# Fitting a nanobody to a DUF448 domain-containing protein

The site on this DUF448 domain-containing protein from Arsenicicoccus cauae poses a problem of mixed chemistry. Small nonpolar side chains lie among acidic and basic ones on a helix, and a nearby strand exposes its backbone. A binder must cover the nonpolar surface while leaving polar groups a partner or access to water.

Target sequence: MGQSGPATTASSSAPGPSRTCVGCRGVGDRAALLRVVAEPDERGSLHVVPDPRRRRAGRGAWLHPDPACLDLAVRRKAFGRALRAEVTTDVAALRAWVESEHDRS

Starting nanobody: QVQLVESGGGLVQAGGSLRLSCAASGSFPPMIKMGWYRQAPGKQRELVAVITADGIIAYADSVEGRSTISSDNAKNTVYLQLSSLKPEDTAVYYCNAFFRSGSSSLSTVNYWGQGTQVTVSS

In silico complex, binder last:
Amino acid sequence: MGQSGPATTASSSAPGPSRTCVGCRGVGDRAALLRVVAEPDERGSLHVVPDPRRRRAGRGAWLHPDPACLDLAVRRKAFGRALRAEVTTDVAALRAWVESEHDRS
Amino acid sequence: QVQLVESGGGLVQAGGSLRLSCAASGSFPPMIKMGWYRQAPGKQRELVAVITADGIIAYADSVEGRSTISSDNAKNTVYLQLSSLKPEDTAVYYCNAFFRSGSSSLSTVNYWGQGTQVTVSS
Repeated sequence: MGQSGPATTASSSAPGPSRTCVGCRGVGDRAALLRVVAEPDERGSLHVVPDPRRRRAGRGAWLHPDPACLDLAVRRKAFGRALRAEVTTDVAALRAWVESEHDRS
Repeated sequence: QVQLVESGGGLVQAGGSLRLSCAASGSFPPMIKMGWYRQAPGKQRELVAVITADGIIAYADSVEGRSTISSDNAKNTVYLQLSSLKPEDTAVYYCNAFFRSGSSSLSTVNYWGQGTQVTVSS
């Protein structure tokens, strides 16, 4: 206690787990990444959908909620590999979610 | 600390071209990705182009075929060549980049430039 008041550091709880973004391949805190999963539509075609609450069953992949990372993942064909599933290239629902979230950052 | 410095903006006639540069200044670990967003008055910021350290590139549909992104990884500089410019390309163009937080860390840090104005007159 050598100062007139203790210096407050920005220390918090231990860092959370890390995940690799399938778009940019950068590592981020899991808390800052969007989980995505493959889900069938009514015709049985698999689509990549956002899972922000992390409650959807099955294999997941992780993505920065950044339109650049989404487009990189599409360009790399990373979702099919990461999800081990034949997914469509139509990511409209995922893009809408990512663009909405990016505007808040 | 890293700063992103944009240059190359300005006033240009429709049909013309501009080359934007974004240089990362400071001492830093390797780039993960760098690229460009733009924001026109009254509109949301939108992706223009992005390049990764391993050379994967993505373009927005609105500029595909009219733009070329490239990088000089030795200088941590990214270039965006815009051609066949239209008045709707008028916007503030922002550089964006992800860098690793340190050489032994895989965590990323997100950086934004202050923007450079591009104005396309008809």

Residues are numbered sequentially along each chain, not by an antibody convention. All structures and binding outcomes here are computed predictions, and none has been measured. Each variant is compared with the working design, the best one up to that point, and substitutions are always in the nanobody.

## 1. K33I+I57Q

Pairing K33I in CDR1 with I57Q in CDR2 gives a large predicted loss, and no reliable binding pose emerges. In the starting design, K33 forms a salt bridge with the target's D66 and packs against its C24, A68 and C69, whereas I57 only grazes target R75. Isoleucine cannot pair with an acid, making K33I the likelier cause, although the two substitutions are not separated.

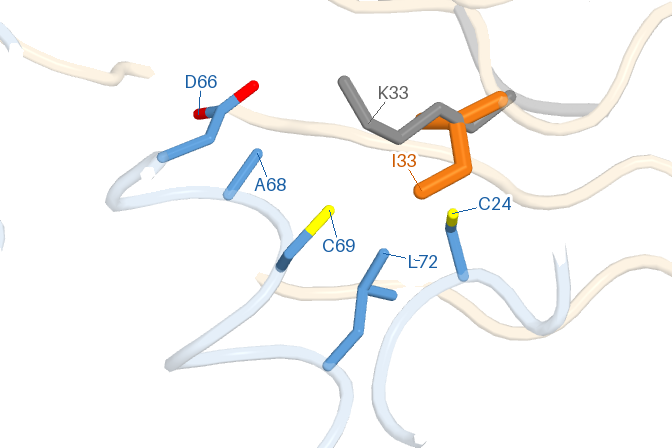
K33I overlaid on the earlier pose near target C24, D66, A68 and C69, with the old side chain gray, the new one orange and target residues blue. In every panel, a dashed line is a polar contact in that particular model; the text goes by what most predictions agree on, which may be fewer bonds.

## 2. V50Y+L106F

V50Y in CDR2 and L106F in CDR3 are together predicted to diminish binding sharply. V50 rests on A68 and L72 of the target helix, while L106 scarcely reaches target V27. A tyrosine ring may be too large for the valine's space, but the complex becomes too uncertain to show this.

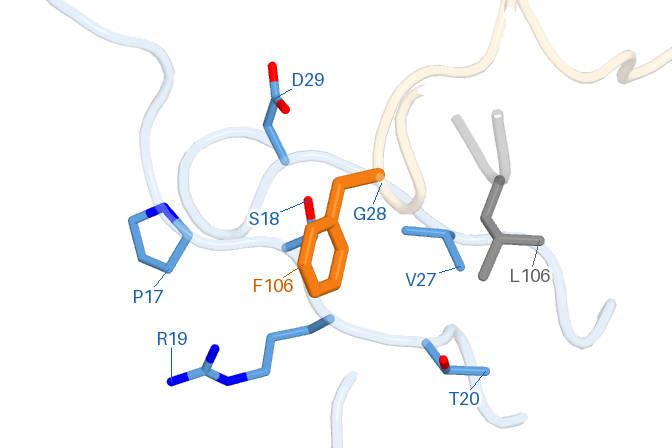
L106F overlaid on the earlier pose near target V27, G28 and D29.

## 3. V50P+I56T

With V50P+I56T, both in CDR2, predicted affinity is far lower and the pose is unresolved. Both original residues cover the target's L72, and I56 also lies along its R75 and R76. Proline removes a backbone hydrogen-bond donor and threonine offers less nonpolar surface, so either could undermine this patch.

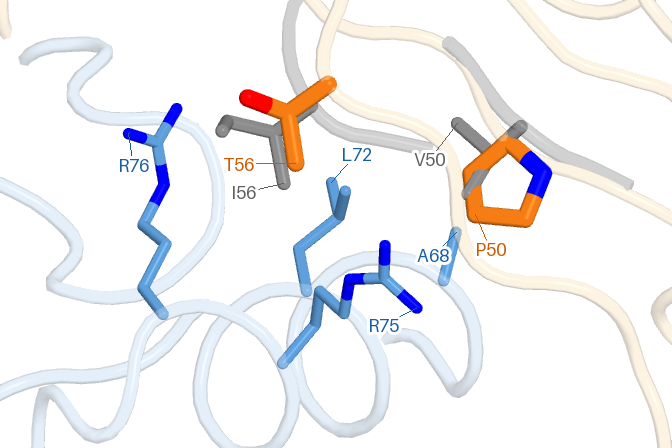
V50P and I56T overlaid on the earlier pose beside target A68, L72, R75 and R76.

## 4. F98R

F98R, in CDR3, is expected to hurt badly. The phenylalanine packs against the target's C24 and H64, and with arginine the nanobody finds no dependable placement. Although the target's acidic D66 is close, a flexible, charged side chain apparently cannot replace the flat nonpolar ring.

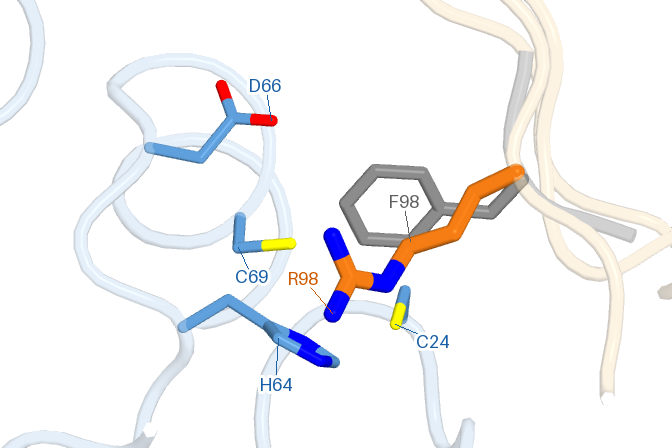
F98R overlaid on the earlier pose among target C24, H64, D66 and C69.

## 5. K33F

On its own, K33F in CDR1 produces a large predicted loss, with no trustworthy pose. Lysine offers both a slim hydrocarbon chain to the target's C24, A68 and C69 and a positive charge to its D66. Phenylalanine is bulkier and uncharged. As isoleucine also lacks the charge, the missing salt bridge is a plausible common explanation.

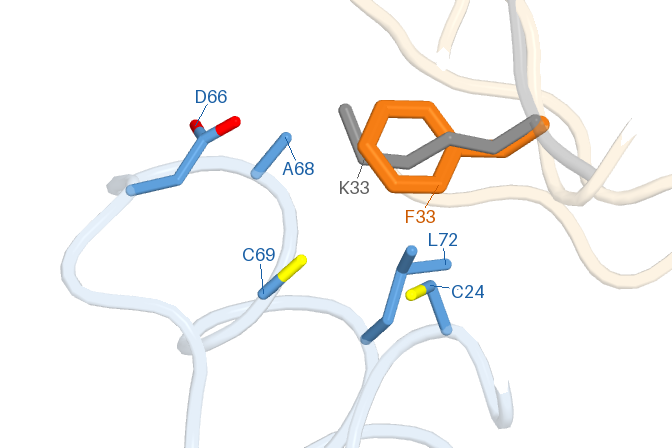
K33F overlaid on the earlier pose near target C24, D66, A68 and C69.

## 6. K33P+F98R

Combining K33P in CDR1 with F98R in CDR3 leaves predicted affinity far lower and the binding mode undefined. This variant gives up the lysine that pairs with target D66 and the ring that covers target C24 and H64. F98R is already damaging alone, so the proline's own effect cannot be read.

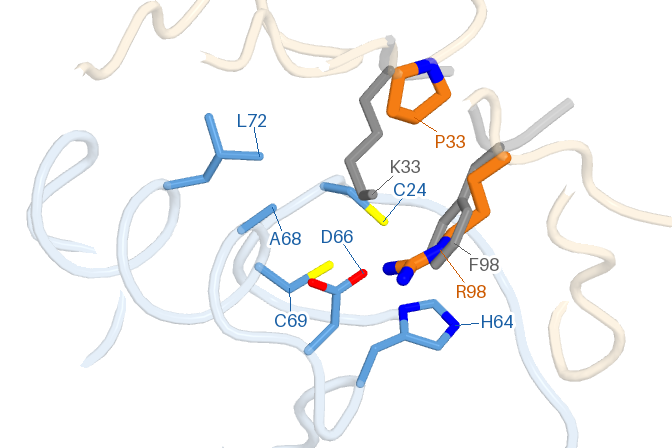
K33P and F98R overlaid on the earlier pose around target C24, H64 and D66.

## 7. R100Q

R100Q, in CDR3, leaves predicted binding essentially unchanged. The arginine has no persistent contact with the target, whereas glutamine packs on target V27 and hydrogen-bonds to its backbone. An amide suits an exposed strand, but the added contacts bring no clear benefit here, and the substitution is not kept.

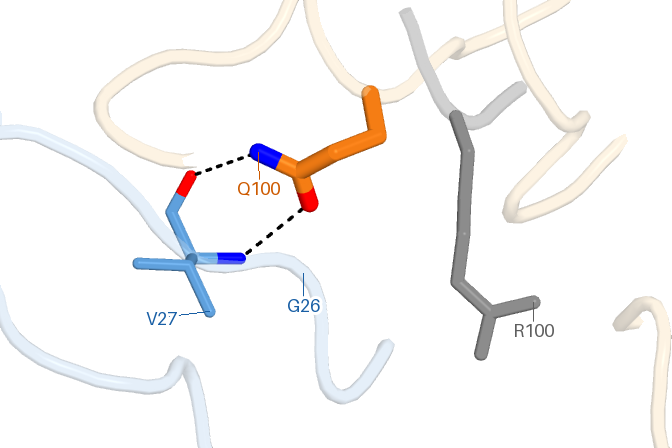
R100Q beside target G26 and V27.

## 8. T108S

T108S, also in CDR3, is predicted to diminish binding. T108 hydrogen-bonds to the backbone of target V27, including through its own backbone. With serine the pose shifts, those bonds disappear and residue 108 merely brushes target H64. A new hydrogen bond from nanobody S105 to target D29 does not compensate. Threonine's branching may help hold the loop against the strand.

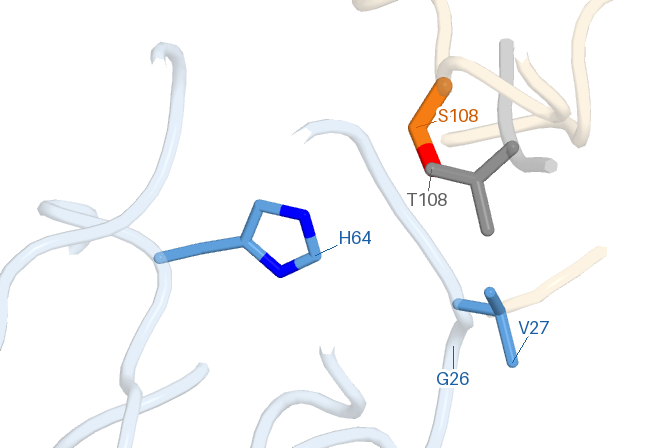
T108S near target G26, V27 and H64.

## 9. I56Y+F98H

A large predicted loss follows I56Y in CDR2 plus F98H in CDR3. Tyrosine adds bulk where I56 meets the target's L72, R75 and R76, and histidine puts a smaller, more polar ring where F98 meets its C24 and H64. No credible pose remains, and either substitution could be responsible.

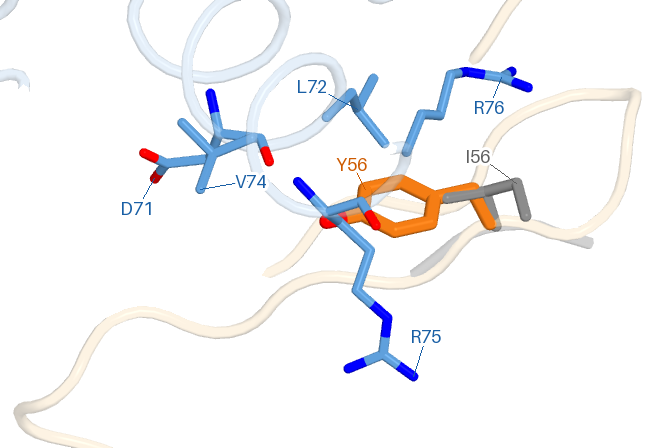
I56Y overlaid on the earlier pose near target L72, R75 and R76.

## 10. I32K+I57S

I32K in CDR1, together with I57S in CDR2, is expected to hurt severely. I32 packs on the target's C24 and G26, while I57 hardly touches its R75. Lysine would bring a charge to an uncharged contact near target R25, which may be unfavorable. The variant has no settled pose, however, and the serine may contribute.

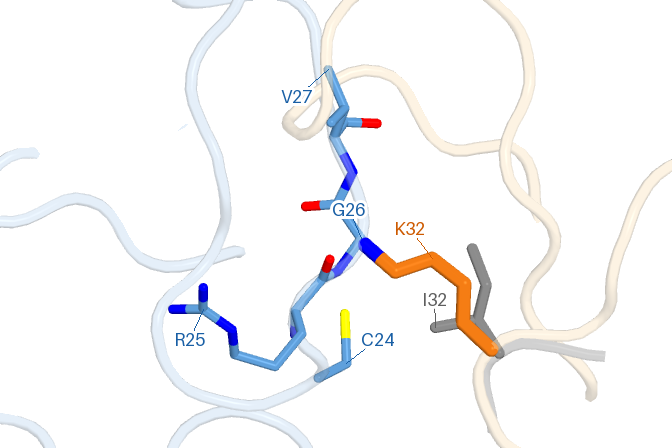
I32K overlaid on the earlier pose beside target C24, R25 and G26.

## 11. V50W+L106M

Predicted affinity is much lower with V50W in CDR2 and L106M in CDR3, and the complex is poorly defined. L106 is only marginally in contact with target V27, and methionine is of similar size. Suspicion therefore falls on tryptophan, which probably cannot fit where valine meets target A68 and L72.

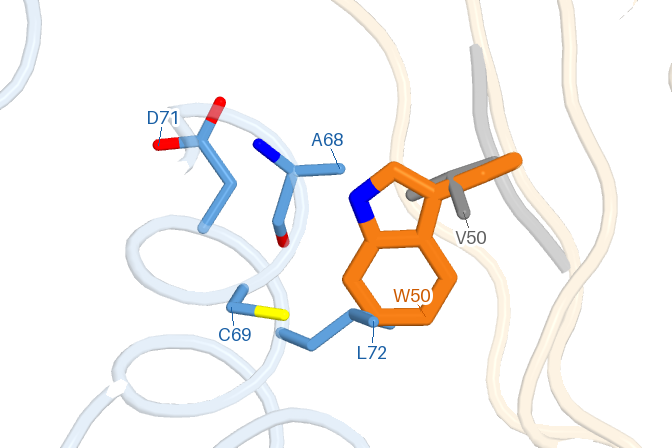
V50W overlaid on the earlier pose against target A68, D71 and L72.

## 12. T52S

T52S, in CDR2, yields a predicted gain and becomes the working design. Like threonine, serine packs on target L72, but it also hydrogen-bonds to target R76, perhaps because losing the methyl lets the hydroxyl turn toward the arginine. Nanobody L106 now packs on target G28. The gain comes despite lost contacts from I32 to target G26, K33 to target C24 and framework Y37 to the backbone of target A68.

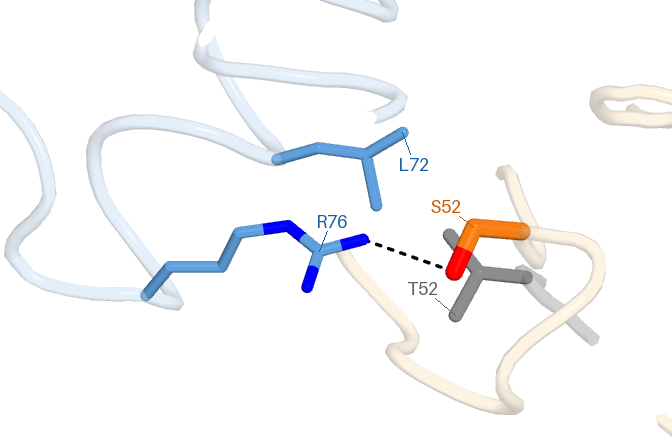
T52S beside target L72 and R76.

## 13. T108S

With S52 in place, T108S in CDR3 makes no appreciable difference to predicted binding and is not adopted. T108 now only skims the target's V27 and H64; serine retains the slight V27 contact, and nanobody L106 comes away from target G28. The contrast with variant 8 probably arises because the threonine has no strand hydrogen bonds to lose in this pose.

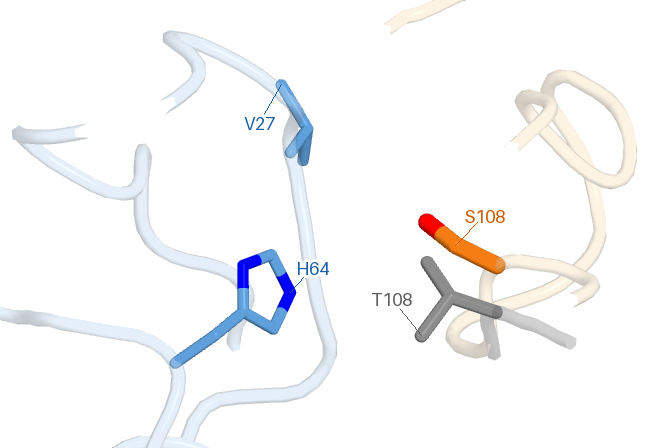
T108S near target V27 and H64.

## 14. V50F+T108S

Adding V50F in CDR2 to T108S in CDR3 is predicted to diminish binding greatly, leaving no convincing pose. Since T108S alone is neutral in this working design, the evidence points to V50F. As with tyrosine and tryptophan, a ring seems too bulky to replace valine against the target's A68 and L72.

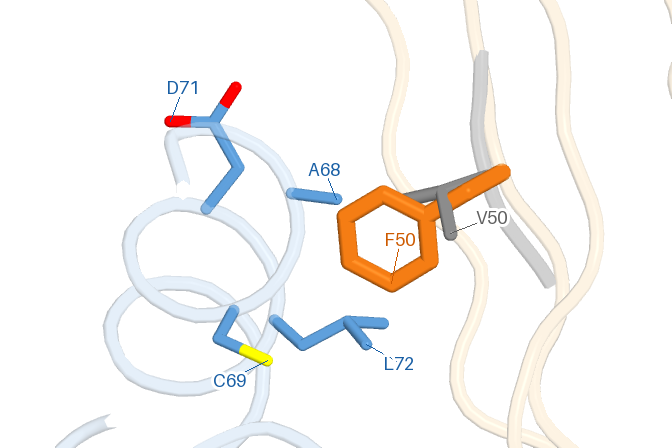
V50F overlaid on the earlier pose against target A68, D71 and L72.

## 15. I32V+R100Q

I32V in CDR1 and R100Q in CDR3 bring a large predicted gain, and both enter the working design. V32 keeps isoleucine's contact with target C24 and adds G26. Q100 packs on target V27 and hydrogen-bonds to its backbone, where arginine barely reaches. Elsewhere, K33 packs on target C24 and L72, Y37 regains its bond to the backbone of target A68, and L106 leaves target G28.

The smaller valine may let the nanobody seat more closely. R100Q is neutral in the starting design, but neither substitution is tested alone alongside S52, so the credit belongs to the pair.

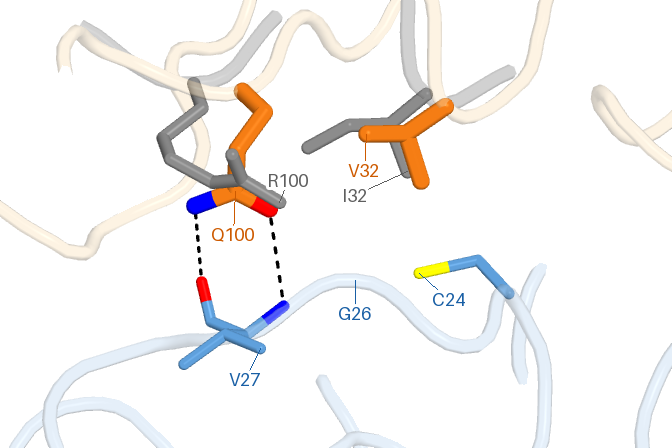
I32V and R100Q near target C24, G26 and V27.

## 16. I56L

Predicted affinity is about the same with I56L in CDR2, so isoleucine stays. Leucine covers the same target residues, L72, R75 and R76, although nanobody K33 loses touch with L72. This surface appears to accept either branching pattern in a nonpolar side chain of this size.

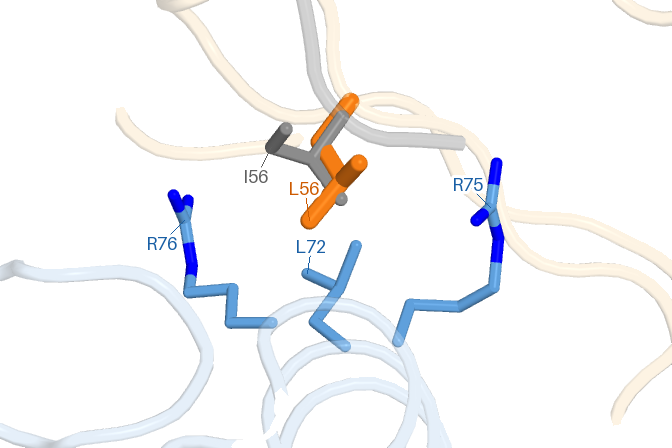
I56L against target L72, R75 and R76.

## 17. L106G+S107T

The adjacent CDR3 substitutions L106G+S107T are predicted to boost binding, and both are carried forward. L106 and S107 make only glancing contacts around target V27, G28 and D29. Afterwards, G106 just grazes V27 and T107 packs on G28, while nanobody I56 loses its packing on target R75. Glycine may let the loop bend so that threonine lies against the strand, though their contributions are not separated.

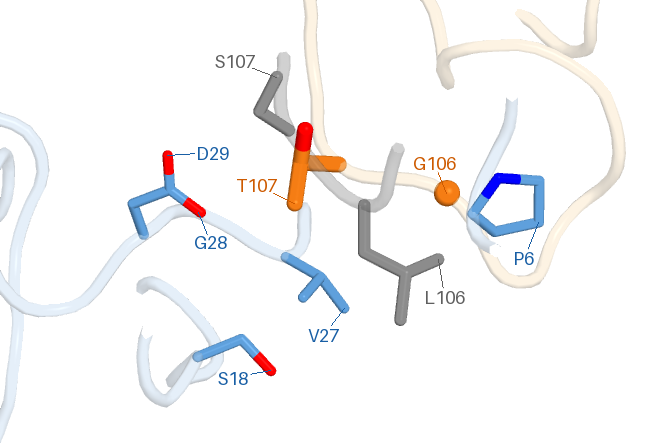
L106G and S107T beside target V27, G28 and D29.

## 18. V32I+T108F

V32I in CDR1 with T108F in CDR3 causes a large predicted loss, and the pose can no longer be trusted. V32 packs on target C24. T108 now packs on target G26, pairs backbone to backbone with V27 and hydrogen-bonds to H64. Earlier designs accommodate I32, so phenylalanine, bulky and without a hydroxyl, is the stronger suspect, although the reversion may also cost something.

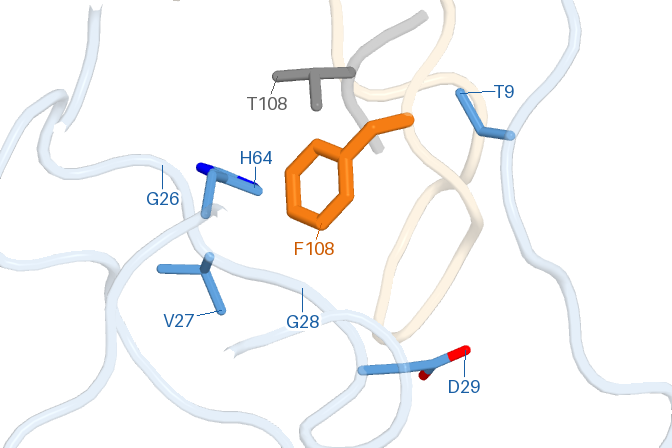
T108F overlaid on the earlier pose near target G26, V27 and H64.

## The resulting design and what the target favors

The best design overall is variant 17, which carries I32V+T52S+R100Q+L106G+S107T. Its interface is modelled with confidence, and its predicted affinity is far higher than that of the starting nanobody.

Final sequence: QVQLVESGGGLVQAGGSLRLSCAASGSFPPMVKMGWYRQAPGKQRELVAVISADGIIAYADSVEGRSTISSDNAKNTVYLQLSSLKPEDTAVYYCNAFFQSGSSSGTTVNYWGQGTQVTVSS

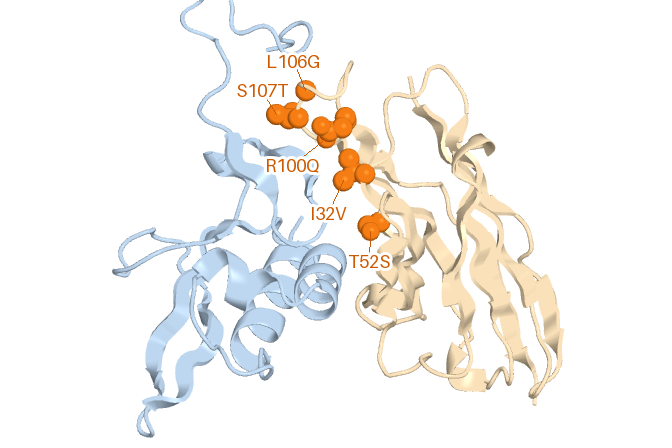
The final complex, with the target pale blue, the nanobody pale orange and side chains that differ from the start as orange spheres.

Around the target's C24, H64 and D66, the predictions favor lysine at nanobody position 33 for the salt bridge, phenylalanine at 98 for packing and a compact nonpolar residue at 32. Along the helix, they favor valine at 50, serine at 52 and isoleucine or leucine at 56, covering target A68 and L72 and offering a hydroxyl to R76. Nanobody D54 also pairs with that arginine, and framework Y37, Q44, L47 and W112 extend the interface, though none of these five is varied.

At the target strand, the predictions favor threonine at nanobody position 108, with glycine and threonine together at 106 and 107. Glutamine at 100 is favored in company with V32, although its strand contact does not persist in the final model.

The clearest things to avoid are an aromatic ring at nanobody position 50, phenylalanine at 33 and arginine at 98. With less certainty, the same holds for other uncharged residues at 33, a charge at 32 and bulk at 108. Overall, the predictions favor small adjustments around a preserved salt bridge and closely fitted nonpolar contacts.